# Nanobody variants against SecB

A phenylalanine on a strand of SecB, the preprotein translocase subunit from Pseudoalteromonas, lies against four aromatic side chains of the starting nanobody. Charged and polar target residues surround it.

Target sequence: MNIQLCDSRVQSLNISRSAEAKDTDGEIVHFATKFGFKPDLENNYFICFELVVETPCGSSVDVQYESMFYTDEIISEEFQSSPFAMINSPAIAYPFLRAYISTLLTLSGLESVVLPTINFQAMYKDHIASNN

Starting nanobody: QVQLQESGGGLVQAGGSLRLSCAASGSTSSIFAMGWYRQAPGKQRELVAVIYSFGTKYADSVKGRFTISRDNAKNTVYLQMDSLRPEDTAVYYCNALAYSRGVKDYWGQGTQVTVSS

This is the structural model for those sequences.
């Protein structure tokens, strides 16, 4: 089975400022990966990142970042629990989110934050353990 | 929970037009796809059209005659049906899919479209 990232879009973005500065290089307050699938879209599935990050200056960035994938095999609803959906797809899409956030902050006149790498395999293992 | 309310169905002569509406309410922020299905008596429910963040898809039988559109401010999806034919007669159902830890479908109650010859 082969998977390809086809496109990504910002579904929603909110930047709010705070009067309270923080002594950090940036902090992920919330991160979640969500799956979307519609059988009538055949070989397509979707990964949505929900991210909240606080900048060193105390601003908050809240983004939902969608990515559309193509697979060369017909998939079913159970694909959402597979390593392809939970590890490979997020790992392919996440660098684009990282680049987007860094660029967005720079162009917004805010101190840029480089998001950390994420171990999607570890997140997958935790998901399997909590379902057992 | 998402609730879907269809409207705009009715009786129309062949060659005429109707516009269906589907208003979504409840936890709508996670909806990534909305669409229309139809079911004629004795037949299986079939896709008519779907709209999602990256595009649209139509059943071959309605391409060029039907147009799906979305008003994000109202959380409402429309199906403009032109050049209607008797074979378009069916109950039309609104469907929505949401991002979740699992896949979640929502369905409306349906609205009748009847095309007389």
């Amino acid at each position: 089975m082969n998977i390809q990232l086809c496109d990504s879009r910002v579904q929603s973005l909110n930047i709010s400022r705070s009067a309270e500065a923080k002594d950090t290089d940036g902090e992920i307050v919330h991160f979640a990966t969500k799956f979307g699938f519609k059988p009538d879209l055949e070989n397509n599935y979707f990964i949505c990142f929900e991210l909240v990050v606080e900048t060193p200056c105390g601003s908050s960035v809240d983004v939902q970042y969608e990515s559309m994938f193509y697979t060369d095999e017909i998939i079913s609803e159970e694909f959402q629990s597979s390593p392809f959906a939970m590890i490979n797809s997020p790992a392919i899409a996440y660098p684009f989110l990282r680049a987007y956030i860094s660029t967005l902050l720079t162009l917004s006149g805010l101190e840029s934050v480089v998001l950390p790498t994420i171990n999607f395999q570890a997140m997958y293992k935790d998901h399997i353990a909590s379902n057992n | 929970q998402v609730q879907l309310q269809e409207s705009g169905g009715g009786l129309v002569q062949a060659g005429g037009s109707l516009r269906l509406s589907c208003a979504a309410s409840g936890s709508t922020s996670s909806i990534f796809a909305m669409g229309w299905y139809r079911q004629a008596p004795g037949k299986q429910r079939e896709l008519v059209a779907v709209i999602y963040s990256f595009g649209t898809k139509y059943a071959d039988s309605v391409k060029g005659r039907f147009t799906i559109s979305r008003d994000n401010a109202k959380n409402t999806v429309y199906l403009q049906m032109d050049s209607l034919r008797p074979e378009d007669t069916a109950v039309y159902y609104c469907n929505a899919l949401a991002y979740s830890r699992g896949v979640k479908d929502y369905w409306g109650q349906g609205t009748q479209v009847t095309v007389s010859s």

That residue is the target's Phe46, and the rings around it are the binder's Phe32, Tyr52, Phe54 and Tyr99. Numbering runs sequentially along each chain and follows no antibody scheme. Every structure and binding outcome here is computed rather than measured.

## 1. Tyrosine 52 to threonine

In CDR2, the binder's Tyr52 rests against the target's Leu41 and Phe46. With threonine there, the variant is expected to be a stronger binder, and it becomes the running best. Thr52 only grazes those residues, while the binder's Phe32 gains contact with the target's Lys38. A smaller side chain may let its neighbours settle more comfortably.

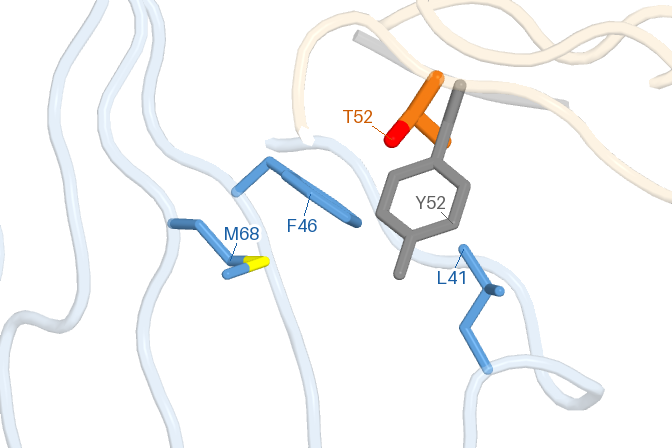
Tyrosine 52 (gray) to threonine (orange), with the target's Leu41, Phe46 and Met68 in blue. In every panel, a dashed line is a polar contact in that particular model; the text follows the consensus of the predictions, so the two can differ.

## 2. Serine 53 to asparagine

Ser53 of CDR2 hydrogen-bonds to the target's Glu66 and, through its backbone, to Arg9. Predicted binding is about the same with asparagine, so serine stays. Asn53 keeps both bonds and adds packing against Glu66, which suggests that either small polar residue can serve.

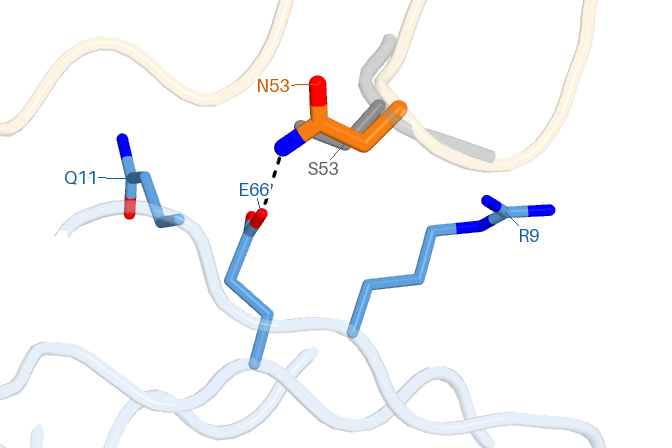
Serine 53 to asparagine, beside the target's Arg9, Gln11 and Glu66.

## 3. Tyrosine 99 to tryptophan

In CDR3, Tyr99 covers the target's Lys34, Phe35, Gly36, Phe46, Cys48 and Glu66, and hydrogen-bonds to Glu66. The tryptophan variant is expected to bind about equally well and is not kept. Its ring also reaches the target's Ile47 but loses the hydrogen bond. Elsewhere, binder Arg101 meets target His127, and binder Phe32 leaves target Lys38. These gains and losses may cancel.

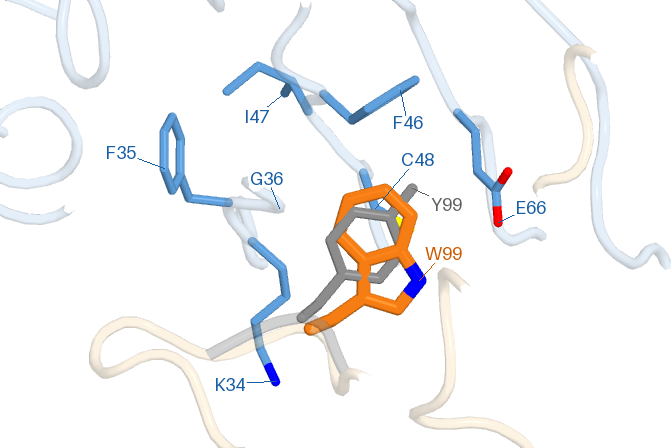
Tyrosine 99 to tryptophan, among the target's Phe35, Phe46, Ile47 and Glu66.

## 4. Phenylalanine 54 to asparagine

Phe54 of CDR2 nestles among the target's Asp7, Ser8, Arg9, Phe46, Glu66, Ser67 and Met68. Asparagine is expected to make a much weaker binder, and the running best stands. No reliable bound structure emerges. A short polar amide probably cannot replace the ring's broad nonpolar surface.

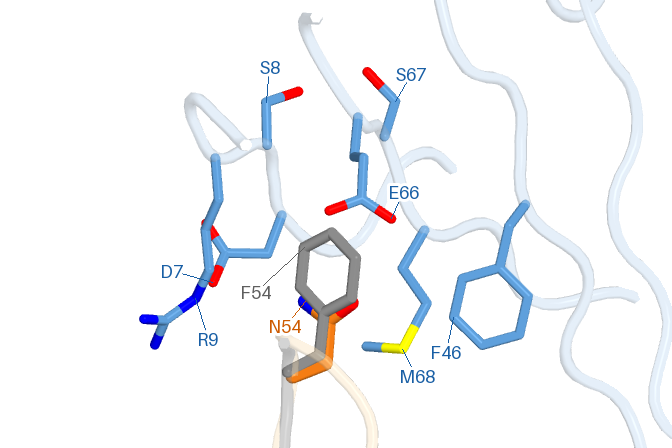
Phenylalanine 54 to asparagine, laid onto the earlier design's pose near the target's Arg9, Phe46 and Met68.

## 5. Alanine 33 to glutamate

Ala33 in CDR1 just brushes the target's Lys38. The glutamate variant is expected to be a far weaker binder and is dropped. It cannot be placed confidently on the target. Although glutamate could in principle pair with lysine, there may be too little room for a long, charged side chain.

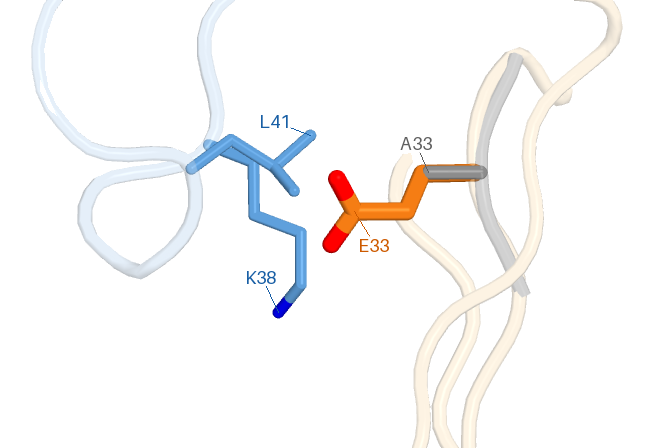
Alanine 33 to glutamate, overlaid on the earlier design's pose with the target's Lys38 and Leu41.

## 6. Arginine 101 to asparagine

Arg101 in CDR3 makes a backbone hydrogen bond to the target's Gln80. A stronger binder is expected from this mutation, which joins Thr52 in the running best. The backbone bond persists, and the binder's Asn95 gains a hydrogen bond to the target's Lys38. The unchanged local contact does not explain the gain, though shedding a flexible, positively charged side chain may help.

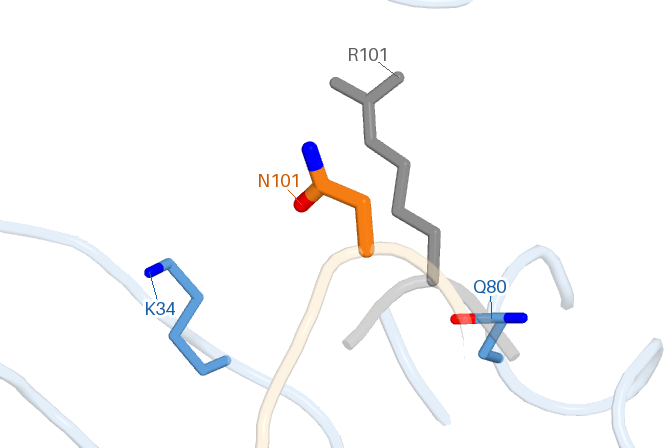
Arginine 101 to asparagine, with the target's Lys34 and Gln80.

## 7. Phenylalanine 54 to tyrosine

This mutation adds a hydroxyl to the CDR2 ring lying among the target's Arg9, Phe46 and Met68. The result is expected to be a much weaker binder, so phenylalanine remains. There is no dependable model of the complex, but the hydroxyl may crowd the site or be buried without a partner.

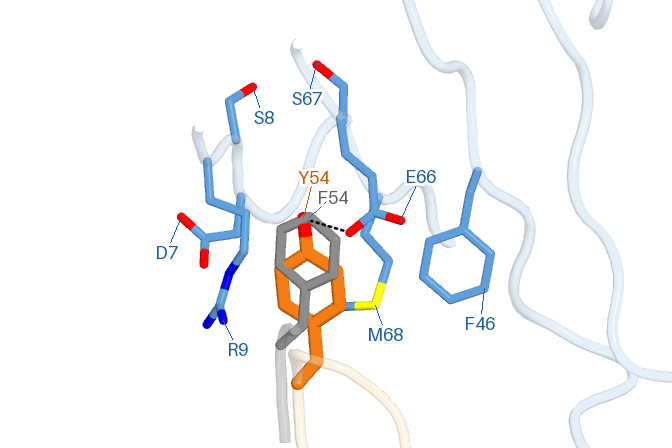
Phenylalanine 54 to tyrosine, amid the target's Asp7, Arg9, Phe46 and Met68.

## 8. Phenylalanine 54 to tryptophan

A double ring replaces the binder's Phe54, which spans the target strands carrying Ser8 and Ser67. This variant is expected to bind far more weakly and is set aside. Its position on the target is uncertain. Aromatic character alone seems insufficient, and the larger ring may be the wrong shape.

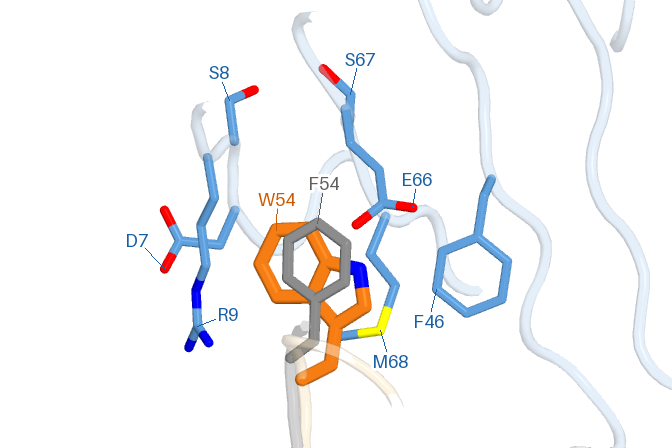
Phenylalanine 54 to tryptophan, with the target's Ser8, Phe46, Ser67 and Met68.

## 9. Asparagine 101 to tyrosine

The binder's Asn101 holds the target's Gln80 through a backbone hydrogen bond. Tyrosine leaves expected binding essentially unchanged, and asparagine is retained. Tyr101 bonds to the backbone of the target's Thr33 and touches Phe35, Met86 and His127, while other CDR3 residues pick up the target's Ile47 and Pro39. However, the binder's Leu47 and Lys57 release target Asp40, and its Asn95 releases target Lys38, plausibly offsetting the additions.

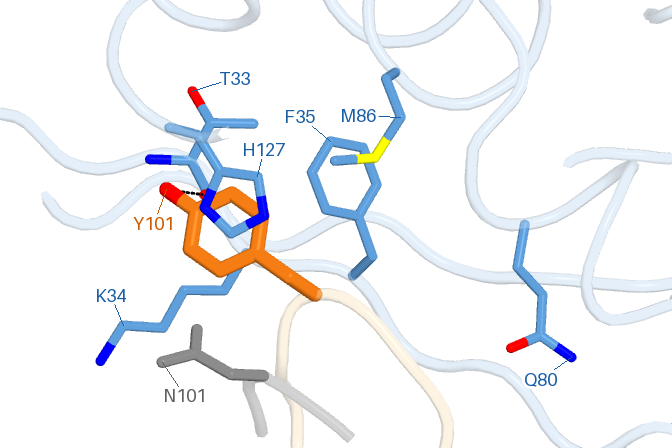
Asparagine 101 to tyrosine, near the target's Thr33, Phe35, Gln80, Met86 and His127.

## 10. Valine 103 to leucine

Val103 in CDR3 leans on the target's Phe37 and Glu77, with a backbone hydrogen bond to the latter. With leucine, a much weaker binder is expected, so valine stays. The prediction settles on no convincing arrangement. Leucine's extra length and different branching may disturb how the loop sits.

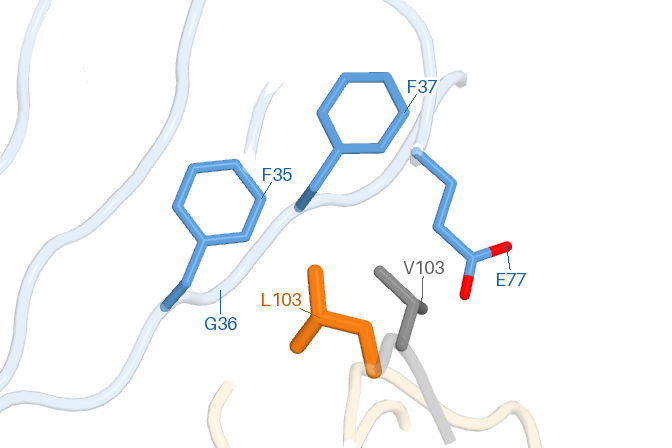
Valine 103 to leucine, laid onto the earlier design's pose by the target's Phe37 and Glu77.

## 11. Leucine 97 to tyrosine

Leu97 of CDR3 lies against the target's Lys38. The tyrosine variant is expected to be a stronger binder and becomes the running best. Tyr97 touches both Lys38 and Pro39, and the binder's Tyr99 reaches target Ile47. The binder's Asn95, Gly102 and Val103 lose contacts with the target's Lys38, Gln80 and Glu77, respectively. A ring with a polar tip may suit the lysine better than a purely aliphatic side chain does.

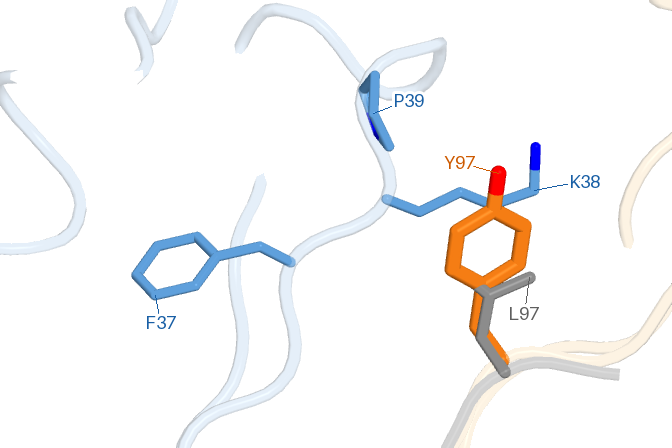
Leucine 97 to tyrosine, alongside the target's Phe37, Lys38 and Pro39.

## 12. Tyrosine 99 to arginine

The binder's Tyr99 now covers the target from Lys34 to Gly36 and Phe46 to Cys48, still bonding to Glu66. Arginine is expected to give a far weaker binder and is not adopted. No trustworthy complex is predicted. Any attraction to Glu66 probably cannot repay the loss of a ring on this largely nonpolar patch.

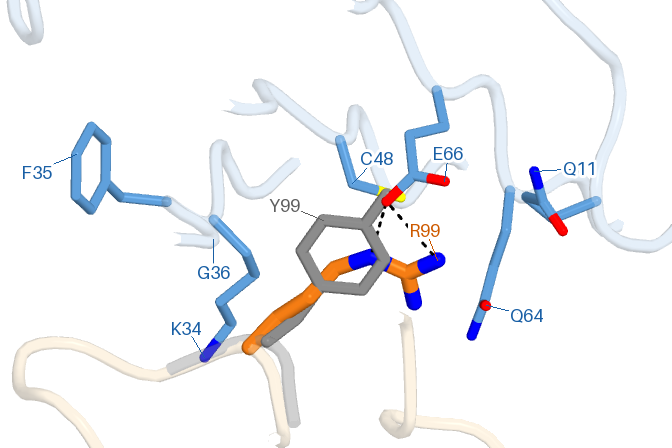
Tyrosine 99 to arginine, with the target's Gln11, Lys34, Cys48, Gln64 and Glu66.

## 13. Phenylalanine 54 to arginine

The target residues touching the binder's Phe54 include acidic Asp7 and Glu66, basic Arg9 and nonpolar Phe46. The arginine variant is expected to be a much weaker binder, leaving the running best unchanged. Arg54 forms salt bridges with both acids, but sits near the like charge of Arg9. Both it and the binder's Tyr99 lack contact with Phe46. The salt bridges apparently cannot make up for repulsion and lost packing.

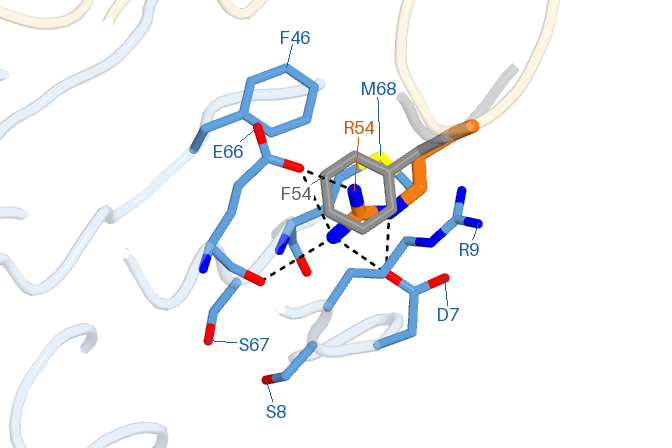
Phenylalanine 54 to arginine, among the target's Asp7, Arg9, Phe46 and Glu66.

## 14. Alanine 33 to lysine

Lysine replaces the small CDR1 alanine that skims the target's Lys38. Expected binding is far weaker, and alanine is kept. The bound geometry is unresolved. Since both charges fare badly here, limited space or the cost of burying a charge is a likelier cause than repulsion alone.

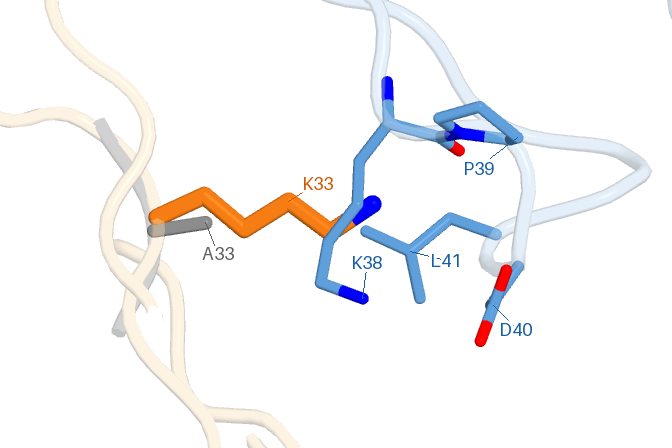
Alanine 33 to lysine, overlaid on the earlier design's pose with the target's Lys38 through Leu41.

## 15. Tyrosine 99 to threonine

The binder's Tyr99 offers a ring to the target's Phe35 and Phe46 and a hydrogen bond to Glu66. A much weaker binder is expected with threonine, which is discarded. The variant finds no clear placement. Threonine has a hydroxyl but is probably too short to cover the patch.

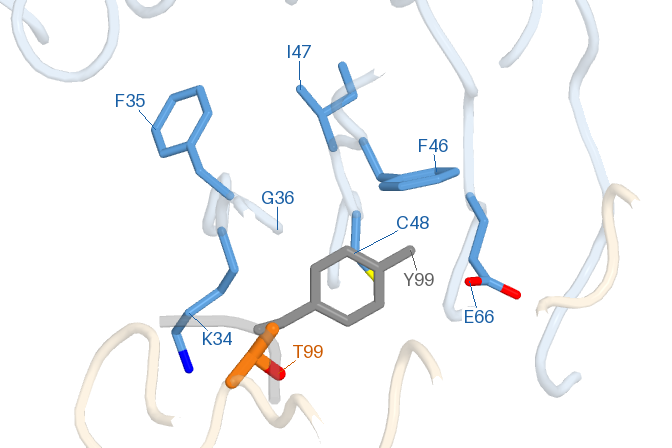
Tyrosine 99 to threonine, laid onto the earlier design's pose near the target's Phe35, Phe46 and Glu66.

## 16. Tyrosine 97 to glutamate

Tyr97 in CDR3 contacts the target's Lys38 and Pro39. The glutamate variant is expected to be a comparable binder, so tyrosine carries on. Glu97 gives up Pro39 but still lies along Lys38 and forms a salt bridge with it. The binder's Asn95 regains its bond to that lysine, and its Val50 touches target Leu41. Charge pairing seems able to substitute for ring packing here.

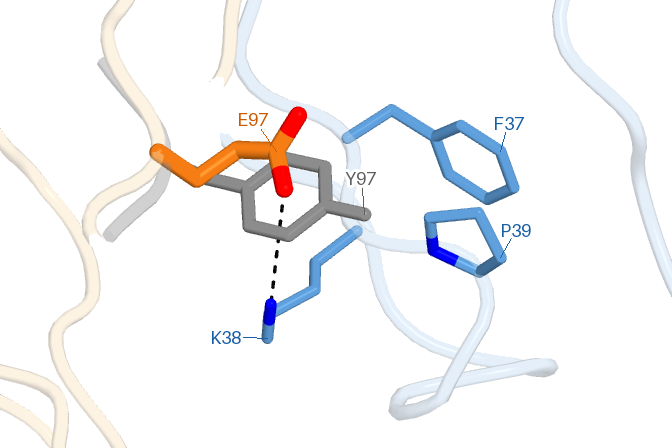
Tyrosine 97 to glutamate, beside the target's Phe37, Lys38 and Pro39.

## 17. Isoleucine 31 to threonine

Ile31 in CDR1 makes only glancing contact with the target's Gln11. Neither a stronger nor a weaker binder is expected, and isoleucine stays. Thr31 has no persistent target contact, consistent with a peripheral position that contributes little.

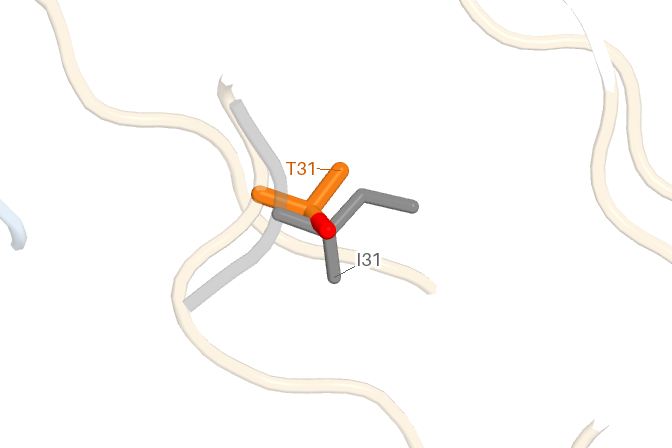
Isoleucine 31 to threonine, with no target residue close enough to be drawn.

## 18. Tyrosine 99 to isoleucine

A branched hydrocarbon replaces the CDR3 ring whose target contacts include Gly36, Phe46, Cys48 and Glu66. This variant is expected to be a far weaker binder and is not carried forward. Its binding mode cannot be assigned with confidence. Hydrophobicity alone appears inadequate, since only tryptophan matches tyrosine among the replacements tried.

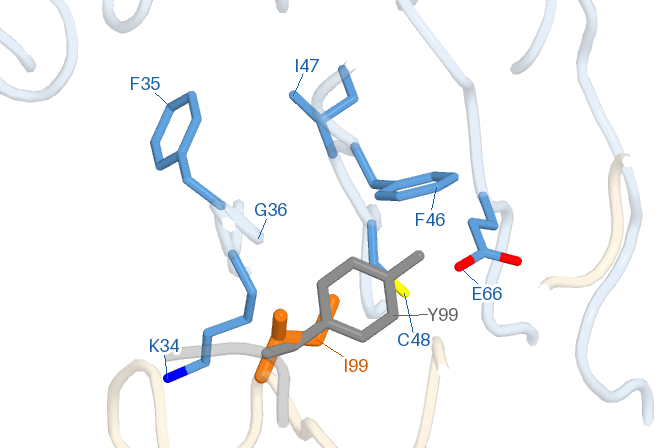
Tyrosine 99 to isoleucine, overlaid on the earlier design's pose with the target's Gly36, Phe46, Cys48 and Glu66.

## The final design and what the target wants

The overall best is variant 11, combining tyrosine 52 to threonine, arginine 101 to asparagine and leucine 97 to tyrosine. It is expected to be a much stronger binder than the starting nanobody, and its interface is predicted with moderate confidence.

Final sequence: QVQLQESGGGLVQAGGSLRLSCAASGSTSSIFAMGWYRQAPGKQRELVAVITSFGTKYADSVKGRFTISRDNAKNTVYLQMDSLRPEDTAVYYCNAYAYSNGVKDYWGQGTQVTVSS

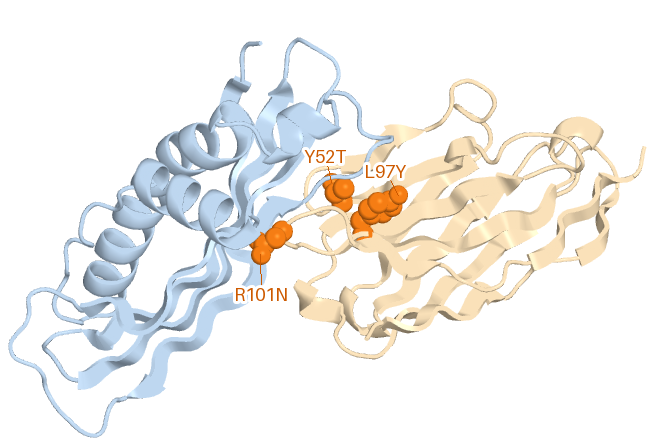
The final complex, with the target pale blue, the binder pale orange and the side chains that differ from the start as orange spheres.

The predictions favor two aromatic anchors beside the target's Phe46. Binder position 54 calls for phenylalanine, with even tyrosine strongly disfavored. Position 99 calls for a large aromatic ring, either tyrosine or tryptophan. Next to these anchors, a small polar residue at 53 bonds to the target's Arg9 and Glu66, and the binder's Ser100 pairs backbone to backbone with target Phe35.

The target's Lys38 is a second focus, favoring tyrosine or glutamate over leucine at binder position 97. The binder's Phe32, Tyr37 and Val50 also contact it, although no variant tests them.

Elsewhere on the binder, the predictions favor threonine over tyrosine at 52, and asparagine or tyrosine over arginine at 101. They argue against long charged residues at 33, leucine in place of valine at 103, and trading either aromatic anchor for a charge, even where salt bridges can form.